Interviewer: The target is a SET domain-containing protein from bacteria, and this is its sequence: MISNESDARFYVAKSTIKGAGKGLFAKIAIAKGDKLEVLGVLVPAKSLADRCTTYADAYKFRIGKYLLIPTGLGGIANHCDTPNAKKIIKGSRVYLSALRDINKGEEVLYIYGAYAQKRFLKG
The binder is a 93-residue minibinder, and it starts from this sequence: SKISEYKLEQMIEDLINEEAIEGKITLSQVAEILSYYGKFSKEEIKKIYEAFSRLVAEHKKKNGGKPVSVDQESPEYQELKKKLKEEILKILQ

Co-folded model of the target and the binder:
Amino acid sequence: MISNESDARFYVAKSTIKGAGKGLFAKIAIAKGDKLEVLGVLVPAKSLADRCTTYADAYKFRIGKYLLIPTGLGGIANHCDTPNAKKIIKGSRVYLSALRDINKGEEVLYIYGAYAQKRFLKG
Amino acid sequence: SKISEYKLEQMIEDLINEEAIEGKITLSQVAEILSYYGKFSKEEIKKIYEAFSRLVAEHKKKNGGKPVSVDQESPEYQELKKKLKEEILKILQ
């Protein structure tokens, strides 16, 4: 399967979060409640596919017994304790939804789940 | 407040997800998850574990013994999350 994700509302640039590398930014104003789907591949947790993709562990989203391995823009968004977006799980899909209007040029930031925090933020 | 509403909701979602994966979350797993969201006393952690265990057991019994759903759009999920939020806020007050 060839994934062809593009969303003109966003762009990638150096994160405003020190040490986070790249981040996801609003290219246009994003209205409260607007969503970006986190596109990716859904794999069973603790499966061979999970074990073979440890290079992406910090980016995986846990959905019950499954993990979503991001392939697109949603996977690049960084964590902040004072977020402007919220992770929403809807069935087997994950979205980042704006908690308030996000201005052009603002970095999209949400609170990671514990799985991601364990792999990425916990030192 | 000891924890922001955003962090509290994400913490509860993580607890539910771990329960769905493991089938019965342990005190140690609850403590680990809580550690990402704040500094909680041993007494607070124990009370949260006990409330979580009780509410999850009640939830499963009401829903025919099925594993806990992680579908946030389901009424069953929202009811469990609401009860957990109310109980945890009481514990942290």
């Amino acid at each position: 399967m060839i994934s062809n994700e593009s969303d003109a509302r966003f762009y990638v640039a150096k994160s405003t979060i020190k040490g986070a590398g790249k981040g996801l930014f609003a290219k246009i104003a994003i209205a409260k409640g607007d969503k970006l789907e986190v596109l990716g591949v859904l794999v069973p947790a603790k499966s061979l596919a999970d074990r073979c993709t440890t290079y992406a562990d910090a980016y995986k989203f846990r959905i019950g017994k499954y993990l979503l391995i991001p392939t697109g823009l949603g996977g690049i968004a960084n964590h902040c304790d004072t977020p402007n977006a919220k992770k929403i799980i809807k069935g087997s899909r994950v979205y980042l939804s704006a908690l308030r209007d996000i201005n052009k040029g603002e970095e999209v930031l949400y609170i990671y789940g514990a799985y991601a925090q364990k792999r990425f933020l916990k030192g | 407040s000891k924890i922001s509403e955003y962090k509290l909701e994400q913490m509860i979602e993580d607890l539910i997800n771990e329960e769905a994966i493991e089938g019965k979350i342990t005190l140690s797993q609850v403590a680990e998850i809580l550690s990402y969201y704040g500094k909680f006393s041993k007494e607070e952690i124990k009370k949260i574990y006990e409330a979580f265990s009780r509410l999850v057991a009640e939830h499963k019994k009401k829903n025919g013994g099925k594993p806990v759903s992680v579908d946030q759009e389901s009424p069953e999920y929202q009811e469990l999350k609401k009860k957990l939020k109310e109980e945890i806020l009481k514990i942290l007050q």
How does that starting design sit on the target?

Designer: Mostly through helix 1, with help from helix 2 and a loop further along. In helix 1, the binder's Y6 rests against P83 and L99 of the target, Q10 against I111 and G113, and I21 against R62 and G64. D14 hydrogen-bonds to the backbone of A114. The target is rich in lysine here, so binder acids form salt bridges: E9 and E13 with K86, E22 with K46, E32 with K118, E73 with K90. K7 reverses the pattern by pairing with the target's D81. In the loop, Q72 hydrogen-bonds to the backbone of I89. One oddity is K81 in helix 4, a positive charge close to the target's K86. All of this is modelled: the structures and every change in binding come from computation, not from an experiment.

Interviewer: So the starting design is the first reference. Round one is E22W, in helix 1. How does binding shift, if at all?

Designer: It doesn't shift, according to the prediction, so the reference stays. E22 has a salt bridge with the target's K46, while W22 only grazes that lysine. The salt bridge between E9 and K86 disappears too. Since binding is predicted to hold, neither charge pair seems to carry much weight in this design.

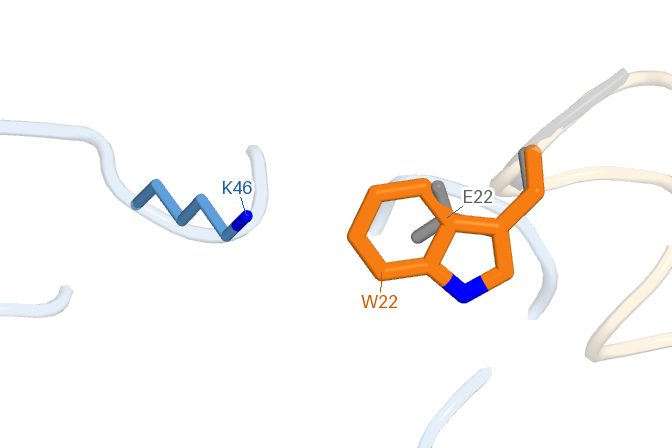
Close-up of E22W near K46 of the target, with the old side chain in gray, the new one in orange and the target's residue in blue. These views use one predicted model apiece and draw its polar contacts as dashes; the discussion ignores those that don't recur across predictions.

Interviewer: True or false: D14I, also in helix 1, strengthens binding to the target.

Designer: False; binding is predicted to get weaker, and the reference is kept. D14 lies against G113 and A114 and hydrogen-bonds to the backbone of A114. With I14 the model finds no placement it can trust, so there are no new contacts to read. A likely reason is that isoleucine's side chain is purely hydrocarbon and cannot make that hydrogen bond.

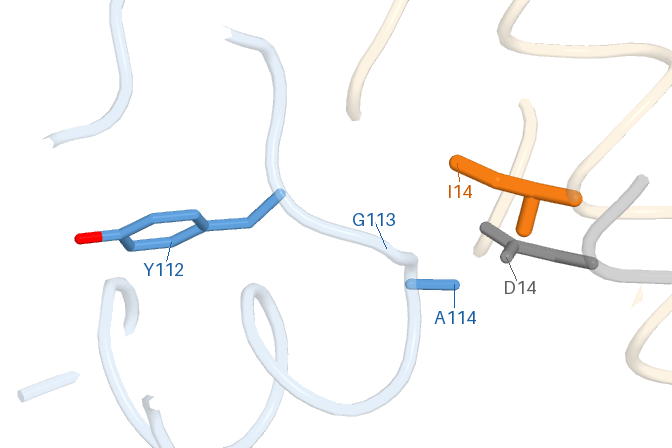
Close-up of D14I with target residues Y112, G113 and A114.

Interviewer: Now the loop, with E73Y. Does it show enhanced affinity over the reference?

Designer: No, comparable affinity is predicted, and E73 stays. The glutamate touches K90 and forms a salt bridge with it. Y73 gives up that charge pair but still touches K90, adds I88, and hydrogen-bonds to K35. Nearby, N17 now meets R62 and D71 meets K90. My inference is that the tyrosine's new contacts roughly repay the lost salt bridge.

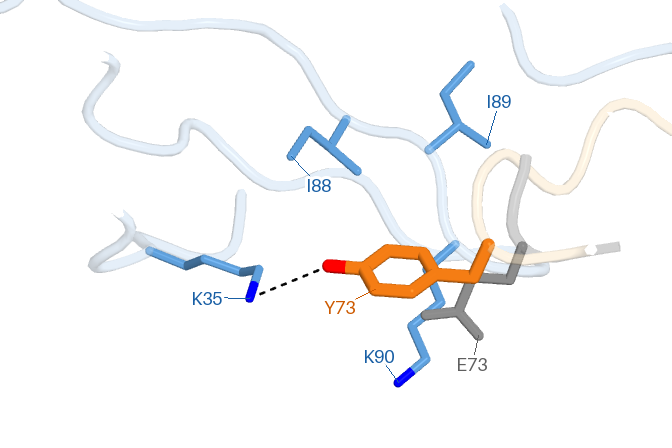
Close-up of E73Y with target residues K35, I88, I89 and K90.

Interviewer: Back in helix 1, does I21R make the binder stick better to the target?

Designer: Yes, it is predicted to improve binding, so I21R is carried forward into a new reference. The contacts at position 21 don't explain why. I21 lies against R62 and G64, and R21 still does, but its positive charge is now close to K46 and R62, which should not help by itself. The gains are elsewhere: N17 hydrogen-bonds to the backbone of R62, and D71 to the backbone of G91. Against that, Q10 loses G113 and Y37 loses its hydrogen bond to the backbone of A114. The new hydrogen bonds may outweigh the losses, but that is tentative.

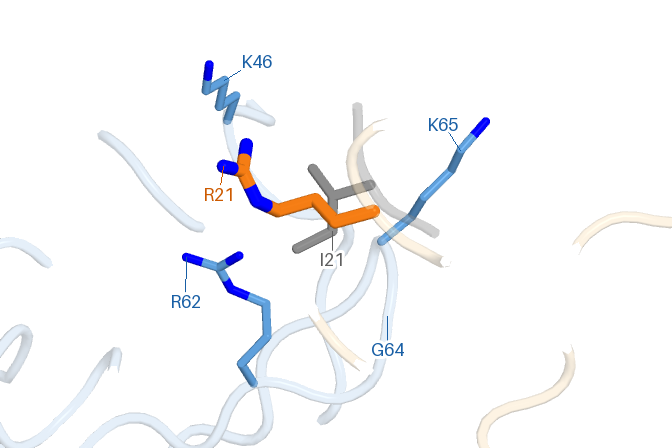
Close-up of I21R with target residues K46, R62, G64 and K65.

Interviewer: With R21 in place, how would I33Q, in helix 2, change the binder's engagement with the target?

Designer: It leaves predicted engagement unchanged, and the reference keeps I33. The isoleucine rests on A114. Q33 makes only slight contact with A114 and R62. Perhaps the small patch offered by A114 gives a greasy side chain little to gain, so a neutral polar one costs little.

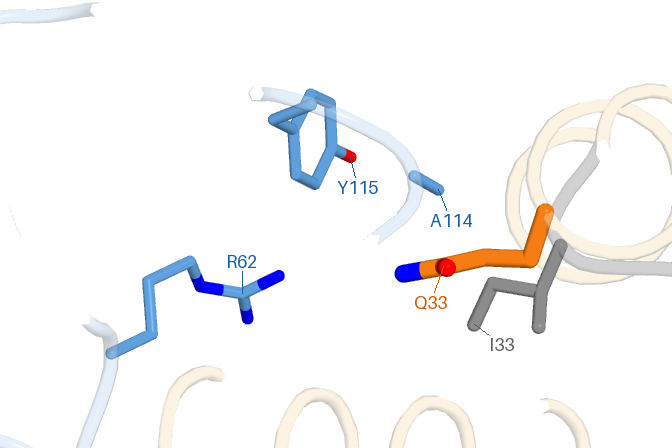
Close-up of I33Q with target residues R62, A114 and Y115.

Interviewer: After Q72V, in the loop, does the binder bind the target more or less avidly?

Designer: Less avidly, by the prediction, so Q72 stays. The glutamine touches I88 and I89 and hydrogen-bonds to I89 twice over, once through its own backbone and once through its side chain to the backbone of I89. V72 keeps the backbone pairing but has no polar group for the second bond, and it loses I88. Elsewhere, E13 loses its salt bridge with K86 and D71 its hydrogen bond to G91. The missing side-chain bond is a plausible cause, though not the only candidate.

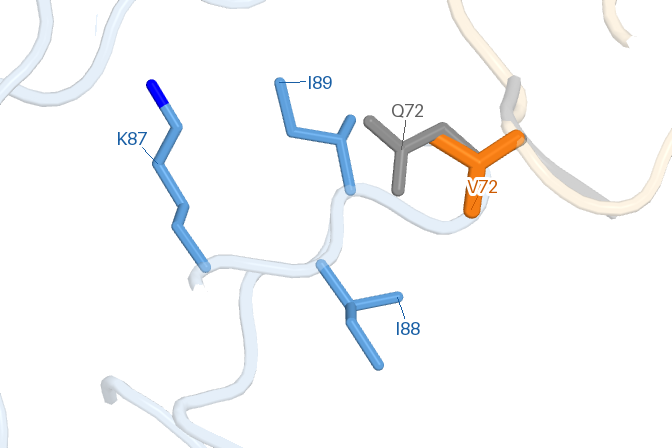
Close-up of Q72V with target residues K87, I88 and I89.

Interviewer: The next round is E9D, in helix 1. Does binding shift?

Designer: No shift is predicted, and the reference stands. In the current reference E9 only just reaches K86, and D9 does the same. The charge is identical and the side chain slightly shorter, so a small effect is what I would expect.

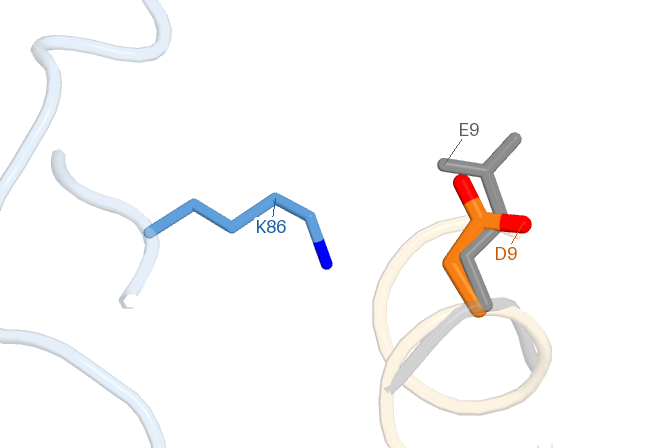
Close-up of E9D with target residue K86.

Interviewer: True or false: Y36D, in helix 2, strengthens binding.

Designer: False; binding is predicted to weaken, and Y36 remains. The tyrosine spreads over A114, Q117, K118 and K122 of the target. D36 reaches only A114 and Q117. A negative charge near lysines might sound attractive, but here the smaller side chain makes no contact with either one, and the lost surface probably matters more.

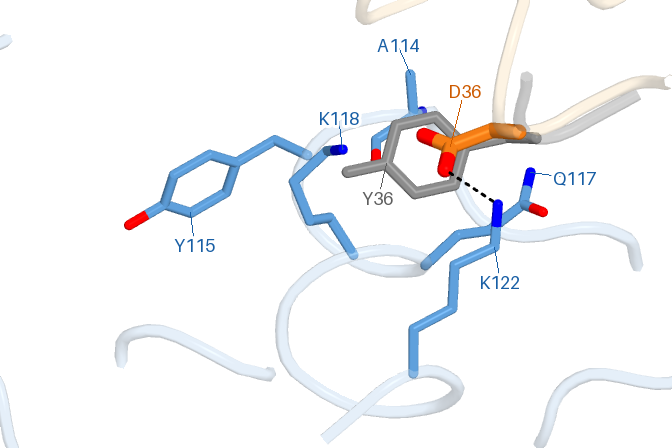
Close-up of Y36D with target residues A114, Y115, Q117, K118 and K122.

Interviewer: Position 14 again, this time D14Y. Is affinity enhanced over the reference?

Designer: No, it is diminished, and by a large margin in the prediction. The reference keeps D14, with its hydrogen bond to the backbone of A114 and its contact with G113 and A114. As with isoleucine, the model gives no trustworthy placement for Y14. Tyrosine is polar at its tip but far bulkier than aspartate, so size is a likely problem here.

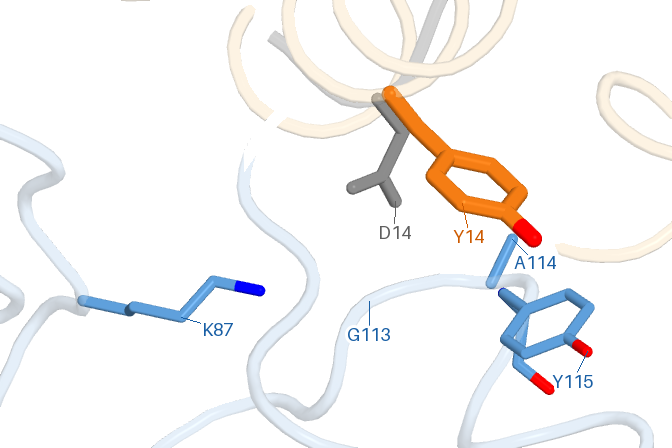
Close-up of D14Y with target residues K87, G113, A114 and Y115.

Interviewer: Near the start of helix 1, does Y6L make the binder stick better?

Designer: Yes, and the predicted improvement is large, so Y6L joins I21R in the new reference. In the design it replaces, Y6 touches only L99. L6 reaches P83, L99 and I111, and Q10 gains a hydrogen bond to the backbone of I111. Those three target residues are nonpolar, so a compact, greasy leucine plausibly suits them better than a larger ring with a polar hydroxyl.

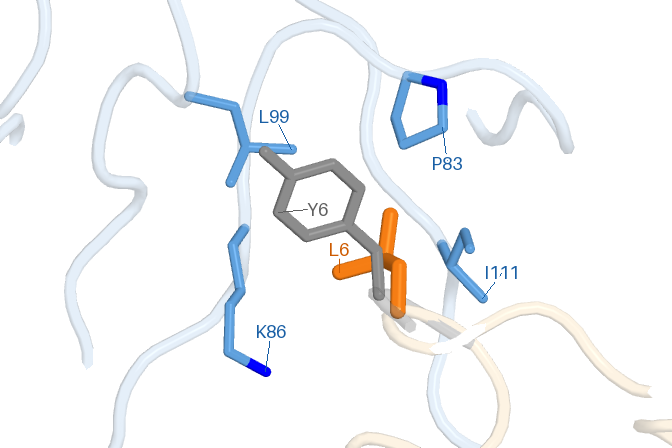
Close-up of Y6L with target residues P83, K86, L99 and I111.

Interviewer: How would Q10Y, one turn along from L6, change engagement?

Designer: It weakens predicted engagement greatly, so the reference keeps Q10. The glutamine touches I111 and hydrogen-bonds to its backbone. Y10 still touches I111 but hydrogen-bonds to the backbone of A85 instead and leans on K86, while E9 gains a salt bridge with K86. Contact for contact, that doesn't look like a poor trade, so the list doesn't explain the size of the drop. The bulk of the ring may be hard to fit, but that is a guess.

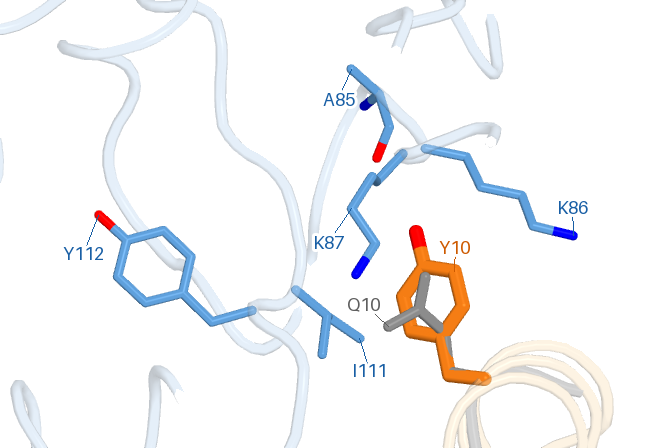
Close-up of Q10Y with target residues A85, K86, K87, I111 and Y112.

Interviewer: And I33K? Does the binder hold the target more or less avidly?

Designer: Less avidly, it is predicted, and I33 stays. K33 still rests on A114 as the isoleucine does, but it brings a positive charge close to the target's R62. Q10 also loses its hydrogen bond to the backbone of I111. Neutral glutamine was predicted to be tolerated here, so repulsion between like charges is a reasonable suspect.

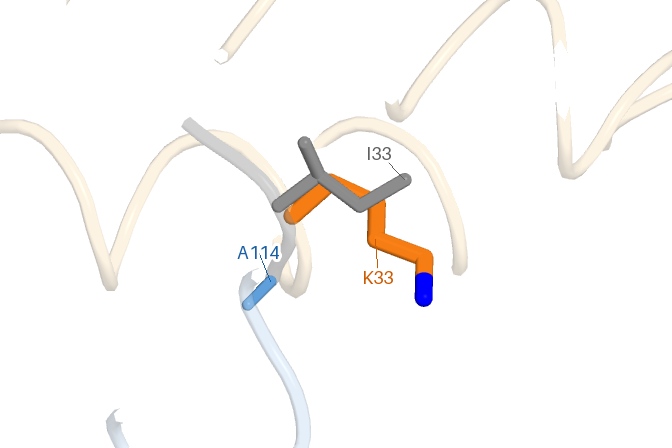
Close-up of I33K with target residue A114.

Interviewer: What about A20L, in helix 1? Does binding shift?

Designer: It isn't predicted to, and the reference stays. A20 just brushes G64 and K65, and L20 has no lasting contact with the target at all. Other contacts reshuffle: Q10 gains G113 but loses its hydrogen bond to I111, L6 loses I111, and Y37 regains its hydrogen bond to the backbone of A114. Position 20 seems to sit at the margin of the interface.

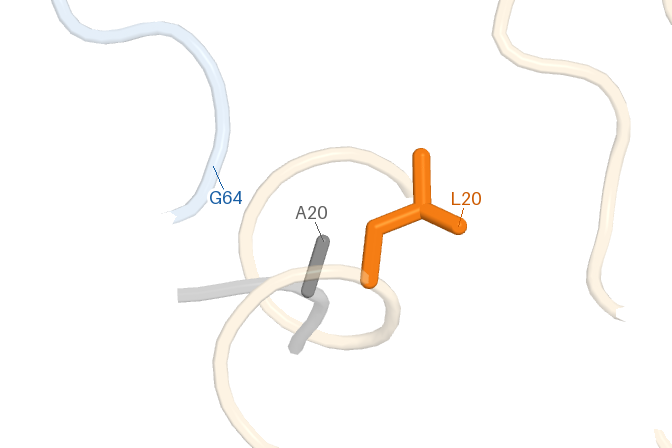
Close-up of A20L with target residue G64.

Interviewer: True or false: K81E, in helix 4, strengthens binding.

Designer: True, binding is predicted to improve, and K81E joins Y6L and I21R in the reference. K81 holds a positive charge close to the target's K86. E81 makes no steady contact, but the clash of charges is gone, and E9 now forms a salt bridge with K86. Q10 gains Y112 and G113, though it loses its hydrogen bond to I111, and L6 and K7 lose I111. Relief from repulsion is the simplest inference.

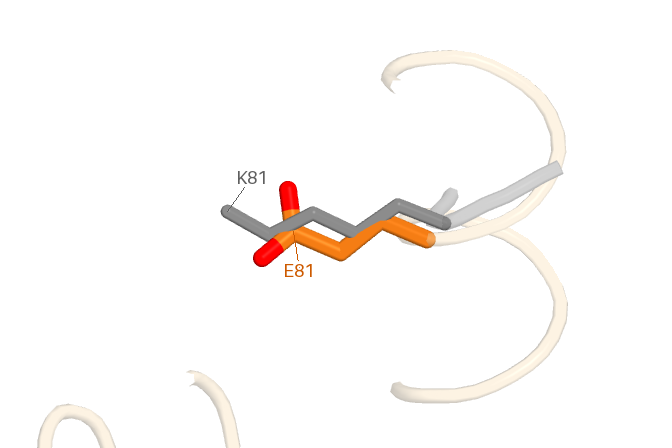
Close-up of K81E, where no target residue is close enough to be drawn.

Interviewer: Back to position 36 with Y36N. Is affinity enhanced over the reference?

Designer: No, it is predicted to be comparable, and Y36 stays. N36 keeps A114 and Q117 but loses K118, much as aspartate did. Here E32 picks up contact with K118, E18 hydrogen-bonds to Y115, and R21 touches A45, while Y37 loses its hydrogen bond to A114. Those gains may compensate. The reference has also changed since Y36D, so the two rounds aren't a clean comparison of charge.

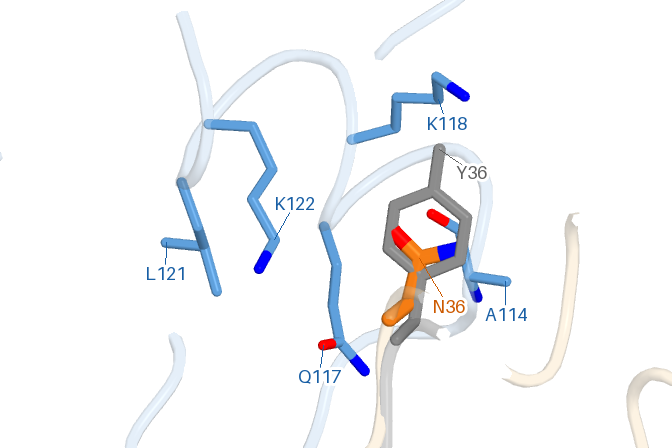
Close-up of Y36N with target residues A114, Q117, K118, L121 and K122.

Interviewer: Does A20E make the binder stick better?

Designer: No, binding is predicted to stay roughly where it is, so A20 is kept. E20 makes fuller contact with G64 than the alanine does, and Q10 gains a hydrogen bond to K87. Neither appears to count for much, which fits a position at the margin.

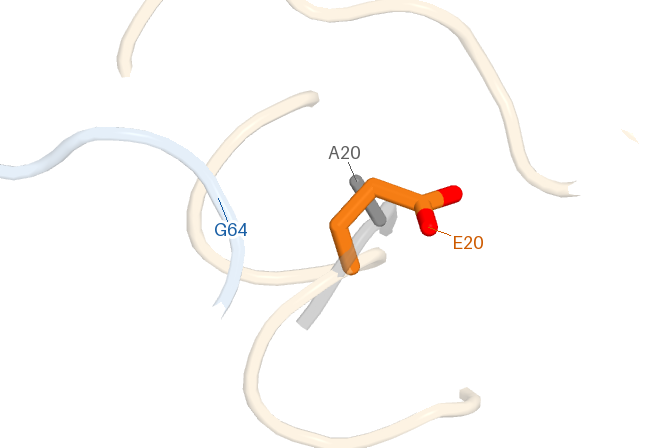
Close-up of A20E with target residue G64.

Interviewer: How would Q72L change engagement?

Designer: It weakens it, by the prediction, and Q72 stays. L72 keeps contact with I88 and I89 and keeps the backbone pairing with I89. What it lacks is the side-chain hydrogen bond to the backbone of I89, the same loss seen with valine. E13 also loses I89 and D71 loses G91, while E73 gains I88. The shared loss makes that hydrogen bond the likeliest reason.

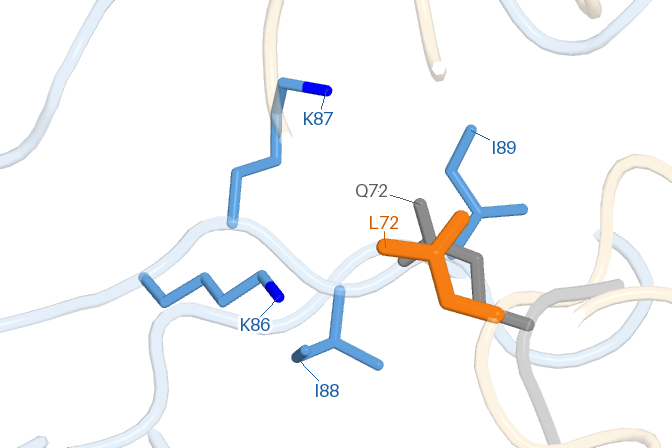
Close-up of Q72L with target residues K86, K87, I88 and I89.

Interviewer: Where does that leave the best design?

Designer: It is the reference carrying Y6L + I21R + K81E, predicted to bind far better than the starting design, with a confidently modelled interface. Its sequence is: SKISELKLEQMIEDLINEEAREGKITLSQVAEILSYYGKFSKEEIKKIYEAFSRLVAEHKKKNGGKPVSVDQESPEYQELEKKLKEEILKILQ

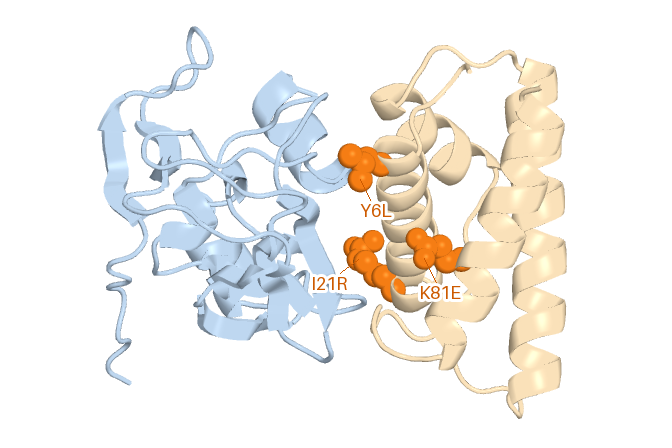
The whole final complex, with the target in pale blue, the binder in pale orange and the side chains that differ from the start shown as orange spheres.

Interviewer: What does this target want from a binder?

Designer: The predictions favor a helix 1 whose side chains are matched closely to what they meet. Position 6 favors a compact, greasy leucine against P83 and L99. Position 10 favors glutamine over tyrosine. Position 14 favors aspartate, which reaches the backbone of A114; both isoleucine and tyrosine are predicted to cost binding. In the loop, position 72 wants a side chain that can hydrogen-bond to the backbone of I89, because greasy replacements fall short even when they keep touching it.

Charge needs care. The target's surface is strongly basic, so the predictions favor removing a lysine that faces K86, as at position 81, and avoiding one near R62, as at position 33. R21 is the exception: it is predicted to help despite its basic neighbors, so this is a tendency and not a law. Nor does every acid matter, since E9, E22 and E73 can each be replaced in the variants tried with little predicted change. Position 20 is similarly forgiving. Position 36 tolerates asparagine but not aspartate, in different references, so tyrosine is the safer choice there. What to avoid, above all, is bulk at positions 10 and 14 and the loss of side chains that hydrogen-bond to the target's backbone.